# Replacements in an antibody Fv against a bacterial nucleotidyltransferase family protein

## The target surface and the starting antibody

The target was a nucleotidyltransferase family protein from bacteria; the sequence used may be one domain of it. The binder was an antibody Fv, made of one heavy and one light variable domain. Every structure and every change in binding described here was computed by a structure prediction model, and nothing was measured at the bench.

Target sequence: MRYCNALVEGFRVENQTVLSKAFIKQTLLDNRQTLRKYGVKRIGLFGSYVRGTATVASDIDFLVELERLTFRDYMGLALFLEDLFQKDVDLVTPTSIKPGFKPYIEKEIEYVTEL

Starting antibody, heavy and light chains: VH: DVQLQESGPSLVKPSQTLSLTCSVTGDDEDDDFWSWIRKFPGNRLEYMGYVYKSGRTKYNPSLKSRISITRDTSKNQYYLDLNSVTTEDTATYYCANVVGEYWGQGTLVTVSA VL: DIVLTQSPATLSVTPGNSVSLSCRASQSIYDTLHWYQQKSHESPRLLIKFASQTASGIPSRFSGSGSGTDFTLSINSVETEDFGMYFCQQFKRGPFTFGGGTKLEIK

Predicted complex (target, then binder):
Amino acid sequence: MRYCNALVEGFRVENQTVLSKAFIKQTLLDNRQTLRKYGVKRIGLFGSYVRGTATVASDIDFLVELERLTFRDYMGLALFLEDLFQKDVDLVTPTSIKPGFKPYIEKEIEYVTEL
Amino acid sequence: DVQLQESGPSLVKPSQTLSLTCSVTGDDEDDDFWSWIRKFPGNRLEYMGYVYKSGRTKYNPSLKSRISITRDTSKNQYYLDLNSVTTEDTATYYCANVVGEYWGQGTLVTVSA
Amino acid sequence: DIVLTQSPATLSVTPGNSVSLSCRASQSIYDTLHWYQQKSHESPRLLIKFASQTASGIPSRFSGSGSGTDFTLSINSVETEDFGMYFCQQFKRGPFTFGGGTKLEIK
Repeated sequence: MRYCNALVEGFRVENQTVLSKAFIKQTLLDNRQTLRKYGVKRIGLFGSYVRGTATVASDIDFLVELERLTFRDYMGLALFLEDLFQKDVDLVTPTSIKPGFKPYIEKEIEYVTEL
Repeated sequence: DVQLQESGPSLVKPSQTLSLTCSVTGDDEDDDFWSWIRKFPGNRLEYMGYVYKSGRTKYNPSLKSRISITRDTSKNQYYLDLNSVTTEDTATYYCANVVGEYWGQGTLVTVSA
Repeated sequence: DIVLTQSPATLSVTPGNSVSLSCRASQSIYDTLHWYQQKSHESPRLLIKFASQTASGIPSRFSGSGSGTDFTLSINSVETEDFGMYFCQQFKRGPFTFGGGTKLEIK
């Protein structure tokens, strides 16, 4: 009977503002049950939103570790996050990162703790 | 065990609105996203858009404001409206889940005067 | 947005021989690519997920490879039921565009 917070936030009209890093991380925490439904073991934010160079046009970059890498969970998670933040997201898995790029992402990645 | 079936007119006149229904039967509570895709003569596929269970949509920009995808969760039905059609909209229309595991049989819609 | 170019447009093969079908993306899509088969008078059938994962019920003679911009569908020892259209589709960013297709036909 109880309406989940993620669904309520999904119906809100989004203003054209730059989301803060803190807001993104807290919003992920607030939706941890849905993240677990898609099999999220760990999720981190990187790229322009971590570096403070994001614009209203910037995609949100997430690195995600899934319990099972299935297309259903990957696509479901990606579309859920796009709906949640009303922005395009780049959803990256550890196996999709080229080895030469891995150290640069690891230097700036900010994981959401306590999922 | 999930089945999709498209229904609607097979012939539509230019400038009219094409309206199709996708009926979903079977038990697949894991699917949150449903798509419309069309296949033109000459075997070109075009992704038209999807609707999320929340009611949010994302459309192919090539269809601009002509397209509307809506849903009725109580009937487990999804709808396509395409406004101001021309003969170039003649195609076989499919509904499918976004993952691409389940497709309807497709329905040929001809746009002709 | 993301354009997928499939080649060749038509591929003629004698049953028993092996073939490779190409899909090239206009920008990196990592591994977010599916392959479909569509036979005459049928709906598309999902063959390969995530560039290389064989879908349920698909014969092992089908395999996919590639990442980034260049992808390949391989059919080992083509059988007569394999003739038809093959499409790639990307899932990096909506709209989830399709390639133009490759027709596999009997030589």

Residues are numbered sequentially along each chain, not by an antibody scheme.

The antibody covered a surface centred on a helical stretch of the target. Target F71, Y74, M75 and L79 offered a greasy, partly aromatic face, with L69 and T70 beside it. Charged groups surrounded this face: target R72 on one side, and the acids D59, E82, D83 and D90 elsewhere.

In the starting model, light F50, F91 and F96 and heavy F33, Y50 and V99 lay against the greasy face. Heavy D31 paired with target R72, heavy R56 with D83 and heavy K58 with E82, while light K92 and R93 reached D90. Each mutant below was compared with the parent sequence, meaning the best design up to that point.

## Light Y30A, F91Y and R93Y

The first mutant combined light Y30A in CDR-L1 with light F91Y and R93Y in CDR-L3. It ranked worse than the parent sequence, which was kept. Light Y30 had only grazed target V92 and S96, and A30 held no steady contact. Y91 kept the packing on target F71 and added Y74 and M75. R93 had formed salt bridges with target D59 and D90, whereas Y93 only brushed D59 and D88. Loss of that positive charge among acids may have contributed, but the binding pose also shifted and the three effects cannot be separated.

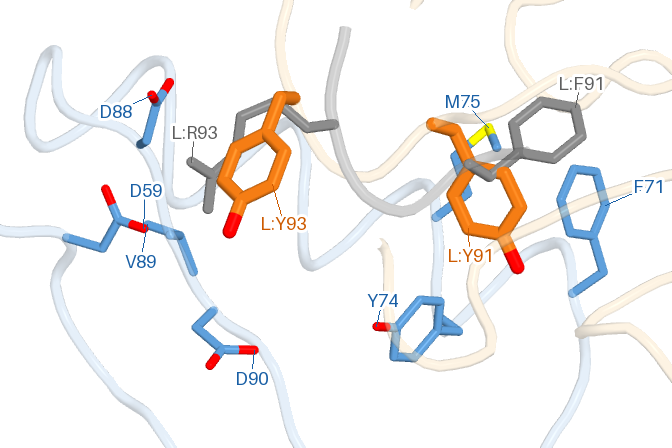
Close-up of light F91Y and R93Y near target D59, F71, Y74, M75 and D90, with the old side chains gray, the new ones orange and the target's residues blue. These views use one predicted model apiece and draw its polar contacts as dashes; the text follows the consensus of the predictions, so the two can differ.

## Heavy S54M, light F50M and light F91T

Next came heavy S54M in CDR-H2, light F50M in CDR-L2 and light F91T in CDR-L3. Predicted affinity was essentially unchanged, and the parent sequence stayed in place. Heavy position 54 touched nothing steadily before or after. Light M50 kept target F71 and Y74 but gave up L69 and T70, while T91 exchanged F71 for M75. The salt bridge from light R93 to target D90 disappeared, yet heavy V98 and V99 gained packing on L79 and M75, and light Y30 gained a hydrogen bond to D90. These gains may have offset the losses.

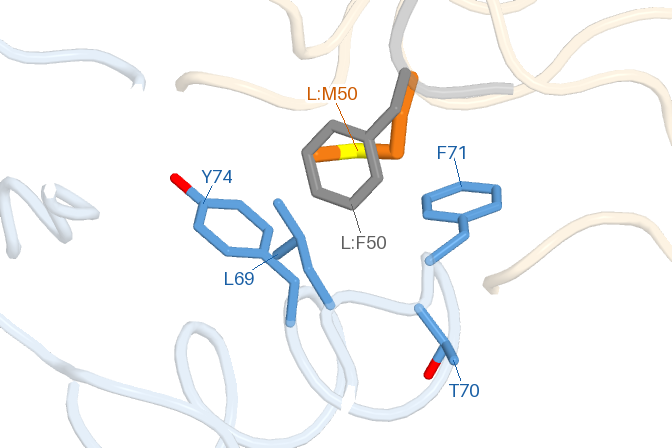
Close-up of light F50M with target L69, T70, F71 and Y74.

## Heavy Y50K

Heavy Y50K, in CDR-H2, was tested alone. The replacement is predicted to be harmful, and Y50 was retained. The tyrosine had packed on target L79; the lysine made only marginal contact with L79 and E82. A charged side chain is probably a poor substitute for an aromatic one against leucine. The pose moved as well: heavy Y52 gained contacts with E82, but heavy R56 and K58 lost their salt bridges with D83 and E82.

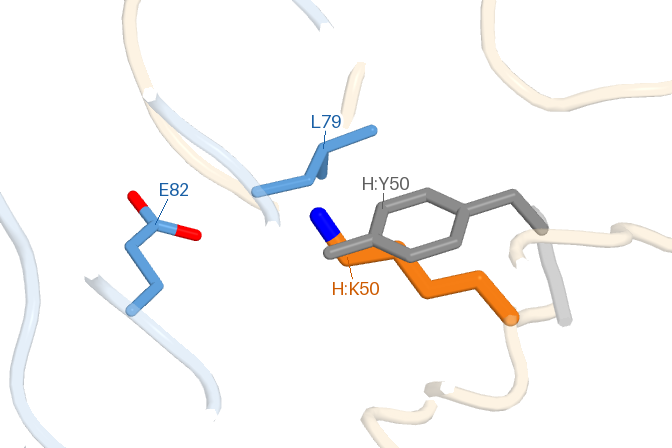
Close-up of heavy Y50K with target L79 and E82.

## Light K49W, K92Y and F96I

This mutant carried light K49W in the framework, with K92Y and F96I in CDR-L3. It ranked worse, so none of the three was carried forward. W49 gained packing on target F71, where K49 had touched nothing steadily. Y92 still lay against target D90 but no longer offered the charge that had formed a salt bridge. F96 had packed on M75, and I96 lost steady contact altogether. Losing an aromatic ring from the greasy face may have hurt, although the pose shifted and the replacements were not tested apart.

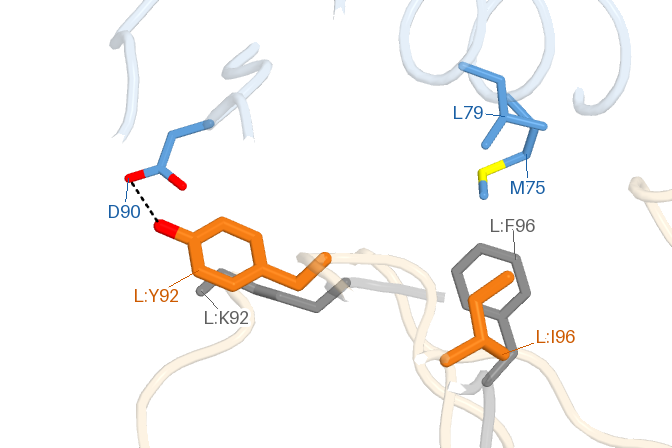
Close-up of light K92Y and F96I with target M75, L79 and D90.

## Light T32A and K92G

Light T32A in CDR-L1 was paired with light K92G in CDR-L3. Predicted affinity fell, and the parent sequence was kept. T32 had packed on target Y74, a contact that the smaller A32 reduced to a graze. G92 could not replace the lysine's salt bridge with target D90. Both changes removed side-chain contact, which may explain the drop, but this mutant alone could not show which mattered more.

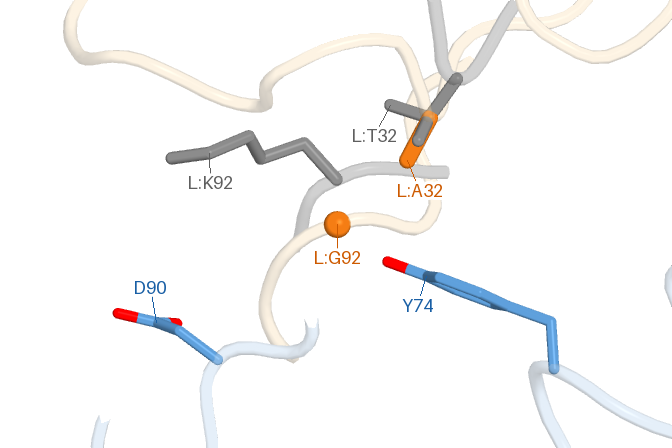
Close-up of light T32A and K92G with target Y74 and D90.

## Light D31N, K92G and G94S

Light D31N in CDR-L1 was combined with K92G and G94S in CDR-L3. The mutant ranked better, and all three replacements entered the parent sequence. D31 had made no steady contact, whereas N31 packed on target S96, a polar pairing that plausibly suited the site. G92 again gave up the salt bridge with D90, and S94, like G94, touched nothing steadily. Elsewhere, heavy R56 gained a salt bridge with target E82, while heavy K53 came close to R72, a pairing of like charges. The improvement belongs to the group, not to N31 alone.

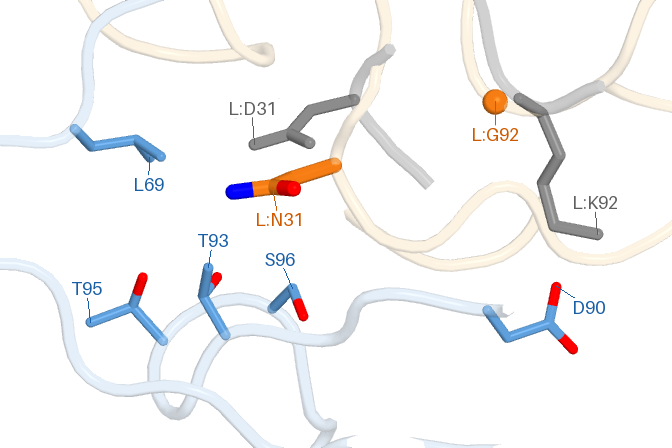
Close-up of light D31N and K92G with target L69, D90, T93, T95 and S96.

## Heavy D30W, heavy F33L and light N31Q

Heavy D30W and F33L, both in CDR-H1, were joined by light N31Q in CDR-L1. This combination is expected to reduce affinity, and the parent sequence stood. D30 had held target R72 through a salt bridge and a backbone hydrogen bond; W30 packed on R72 without a countercharge. L33 kept L79 but lost F71 and M75. Light Q31 only skimmed L69 and T95, giving up S96. Loss of the acid facing R72 is one plausible cause among several, and the pose shifted too.

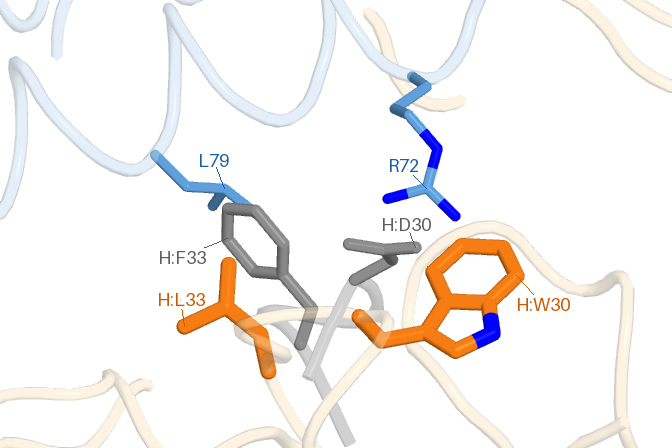
Close-up of heavy F33L and D30W with target R72 and L79, the old binder laid onto the new pose.

## Heavy V98Y, light F50W and light Q53L

Heavy V98Y in CDR-H3 was introduced with light F50W and Q53L in CDR-L2. The mutant ranked worse, and the earlier residues remained. Despite its larger ring, heavy Y98 touched target F71 less than V98 had. W50 kept L69 and Y74 but lost T70 and F71. Q53 had hydrogen-bonded to the backbone of L69, which the nonpolar L53 could not do. Bulk at heavy 98 and light 50 may have fitted poorly, but the replacements were not separated.

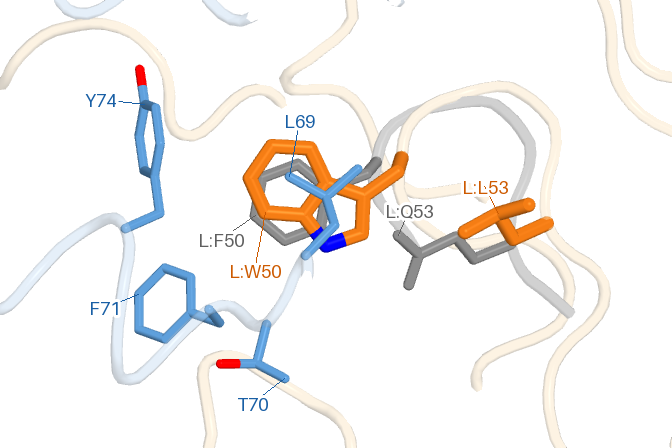
Close-up of light F50W and Q53L with target L69, T70, F71 and Y74.

## Heavy D32P, light Y30F and light Q53R

The next mutant joined heavy D32P in CDR-H1 to light Y30F in CDR-L1 and light Q53R in CDR-L2. Predicted affinity fell sharply, and the parent sequence was retained. D32 had packed on target R72 and formed a salt bridge with it; P32 made no steady contact. F30 kept S96 but lost V92, while R53 preserved the hydrogen bond to the backbone of L69 and packed on that residue. Removal of the acid opposite R72 is the clearest loss, though the pose shifted and the other replacements may have contributed.

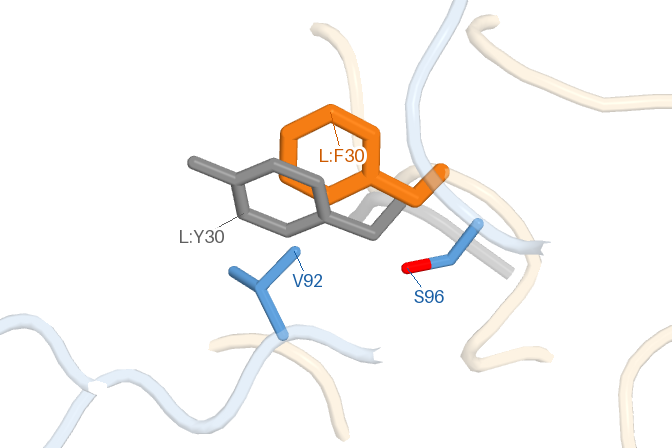
Close-up of light Y30F with target V92 and S96.

## Heavy V98G

Heavy V98G, in CDR-H3, was made alone. Predicted affinity rose, and G98 joined the parent sequence. V98 had packed on target F71, which G98 scarcely reached, and heavy K58 also lost its salt bridge with E82. The lost contacts do not explain the gain. Heavy K53 no longer sat close to the like-charged R72, which may have helped slightly.

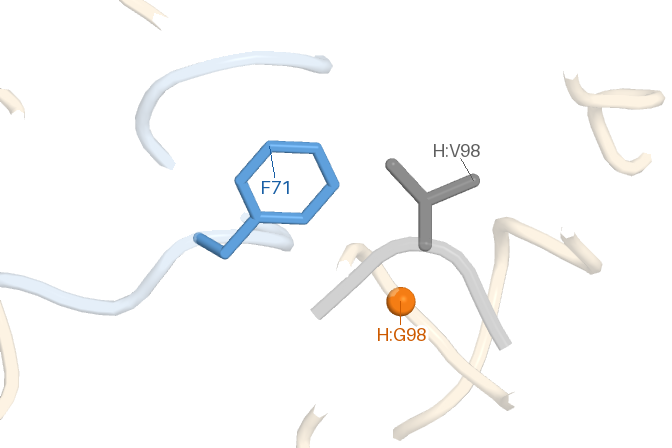
Close-up of heavy V98G with target F71.

## Light N31D and T32A

Two CDR-L1 replacements, light N31D and T32A, were made together. The mutant ranked far worse, so N31 and T32 were kept. D31 still packed on target S96 and gained a hydrogen bond to T93, so its contacts do not account for the fall. A32 again lost most of the packing that T32 had made on Y74. That loss of size may have contributed, but neither replacement was isolated.

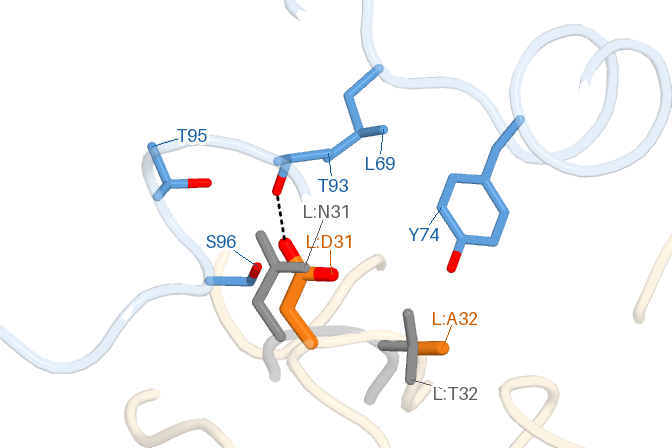
Close-up of light N31D and T32A with target L69, Y74, T93, T95 and S96.

## Heavy Y50D, heavy G98R and light Q53E

Heavy Y50D in CDR-H2, heavy G98R in CDR-H3 and light Q53E in CDR-L2 were combined. Predicted affinity was far lower, and the parent sequence was unchanged. Y50 had touched target L79 only lightly, and D50 had no steady contact. R98 packed on F71 where G98 had barely met it, while E53 touched L69 as weakly as Q53. Heavy R56 and K58 even gained contacts, so the contact pattern does not explain the size of the loss.

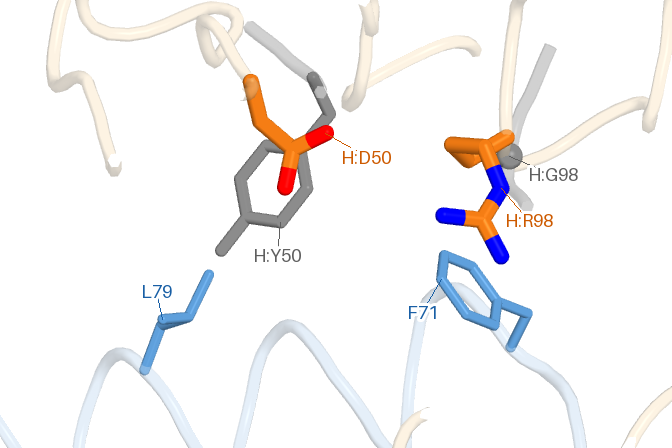
Close-up of heavy G98R and Y50D with target F71 and L79.

## Heavy Y52W, heavy R56T and light F96L

This mutant brought together heavy Y52W and R56T in CDR-H2 and light F96L in CDR-L3. It ranked far worse, and all three parent residues stayed. W52 packed on target L79 just as Y52 had. R56 had packed on L79 and formed salt bridges with E82 and D83, all lost with T56. L96 likewise lost the packing of F96 on F71 and M75. Together, the missing charge and aromatic ring may account for the fall.

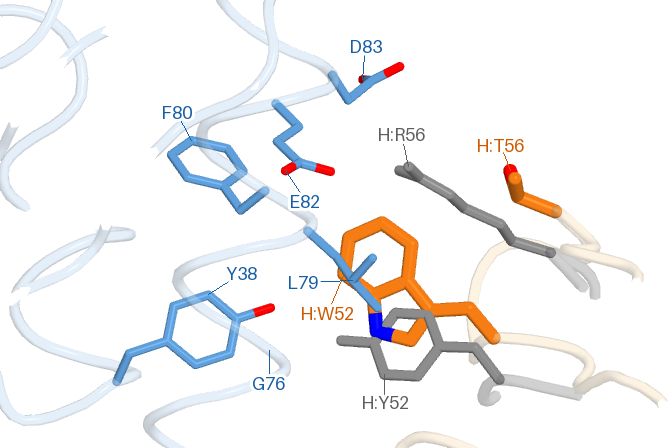
Close-up of heavy Y52W and R56T with target Y38, L79, E82 and D83.

## Heavy R56H

Heavy R56H tested that CDR-H2 position by itself. The replacement is predicted to be harmless, with affinity about the same, and R56 was kept. H56 lost the arginine's packing on target L79 and its salt bridges with E82 and D83, leaving slight contact with C4. The contacts do not show why so large a loss cost so little.

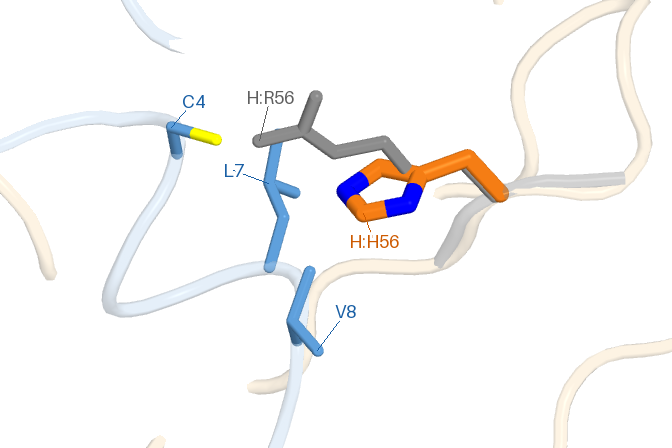
Close-up of heavy R56H with target C4, L7 and V8, the old binder laid onto the new pose.

## Heavy D30E, heavy D31Y and light R93I

Heavy D30E and D31Y in CDR-H1 accompanied light R93I in CDR-L3. Predicted affinity dropped steeply, and the parent sequence was retained. D30 had made a backbone hydrogen bond to target R72, but E30 only grazed it. Y31 gained packing on F71 and R72, whereas I93 lost the arginine's faint contact with D59. The pose shifted, heavy D32 no longer packed on R72, and heavy R56 lost its salt bridge with D83. The weakened acidic grip on R72 may have contributed.

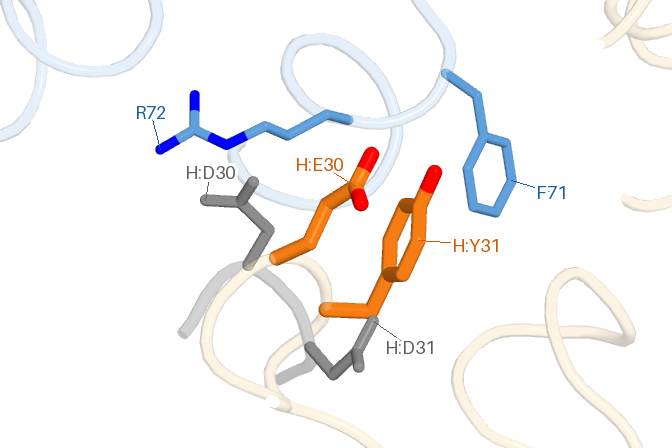
Close-up of heavy D30E and D31Y with target F71 and R72, the old binder laid onto the new pose.

## Heavy E29Q, light Y30N and light F50L

Heavy E29Q in CDR-H1, light Y30N in CDR-L1 and light F50L in CDR-L2 formed the next mutant. It ranked far worse and was not carried forward. Heavy position 29 grazed target R72 before and after. N30 lost the packing of Y30 on V92, and L50 kept L69 and Y74 but gave up T70 and F71. Loss of two aromatic rings is a plausible cause, but the pose also shifted and heavy D32 lost its packing on R72.

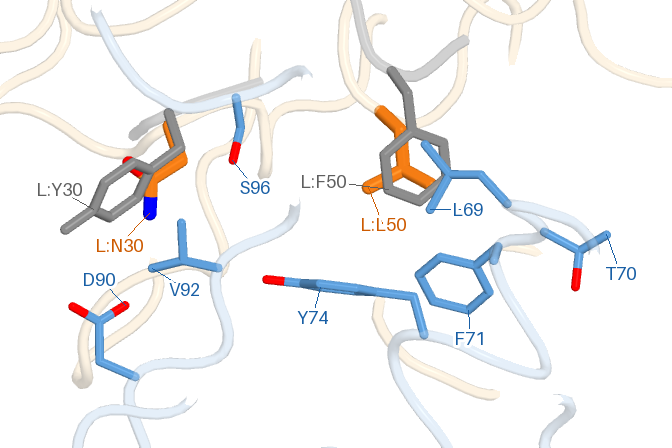
Close-up of light F50L and Y30N with target L69, F71, Y74, D90, V92 and S96.

## Heavy K58N and V99G

Heavy K58N in CDR-H2 was combined with heavy V99G in CDR-H3. The pair is expected to enhance affinity, and both replacements entered the parent sequence. K58 had made no steady contact, while N58 formed a hydrogen bond to the backbone of target Y3. G99 merely grazed F71, on which V99 had packed. Light N31 also gained a hydrogen bond to T95, and the backbone of light G92 gained one to Y3. The new polar contacts may have outweighed the lost packing, but the two replacements were not separated.

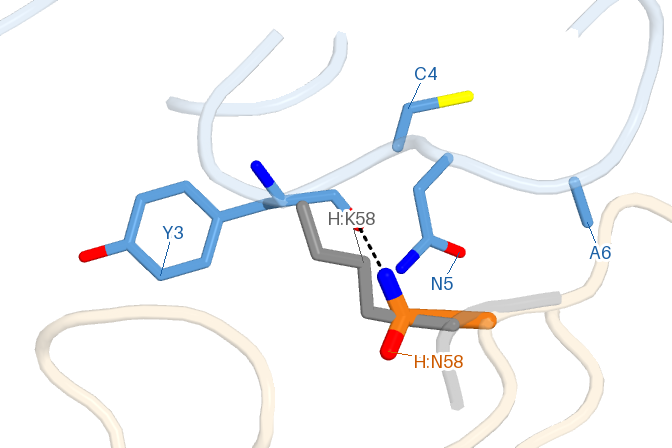
Close-up of heavy K58N with target Y3, C4, N5 and A6.

## The best design and what this target wants

The best design carried heavy K58N, V98G and V99G with light D31N, K92G and G94S. It ranked far better than the starting antibody, and its interface was predicted with confidence.

Best design, heavy and light chains: VH: DVQLQESGPSLVKPSQTLSLTCSVTGDDEDDDFWSWIRKFPGNRLEYMGYVYKSGRTNYNPSLKSRISITRDTSKNQYYLDLNSVTTEDTATYYCANGGGEYWGQGTLVTVSA VL: DIVLTQSPATLSVTPGNSVSLSCRASQSIYNTLHWYQQKSHESPRLLIKFASQTASGIPSRFSGSGSGTDFTLSINSVETEDFGMYFCQQFGRSPFTFGGGTKLEIK

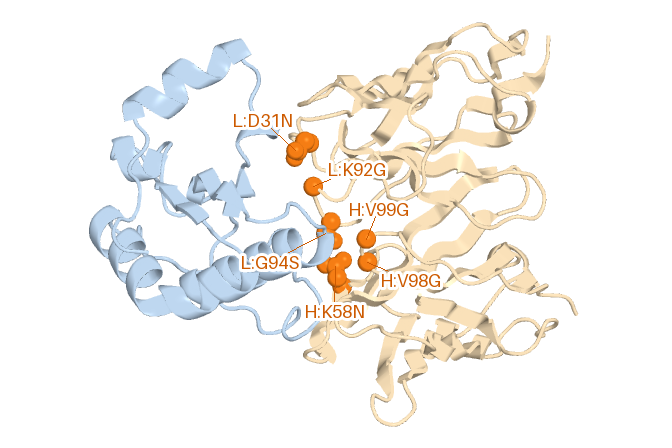
The whole final complex, with the target pale blue, the binder pale orange and the side chains that differ from the start shown as orange spheres.

The predictions favor an aromatic core against the greasy face of the target. In the best design, heavy F33 and light F50, F91 and F96 all packed on target F71, with M75, Y74 and L79 shared among them. Leucine at heavy 33 and isoleucine or leucine at light 96 appeared only in mutants that ranked worse. At light 50, tryptophan and leucine did too, though methionine was tolerated in one combination. Light F91 was less clear-cut, since threonine was tolerated in that same combination.

Around this core, the predictions favor acids at heavy 30 and 32 facing target R72, and retention of light Y30, N31 and T32 near V92, S96, T95 and Y74. The replacements tested at these positions ranked worse, but always in groups. Heavy Y50 has firmer support, because lysine there was predicted to be harmful on its own. Heavy N58 is favored for its link to the backbone of Y3, with the reservation that it arrived together with G99.

Contact alone was a poor guide. Glycine at heavy 98 was favored when tested alone, while tyrosine and arginine there occurred only in losing groups, so bulk at that position is best avoided. Light K92 proved dispensable despite its salt bridge, since glycine appeared in the best design. Heavy R56 could become histidine without predicted cost, although threonine there featured in a much weaker group. Light R93 is best kept for now, as both mutants lacking it ranked worse, but its own contribution remains unresolved.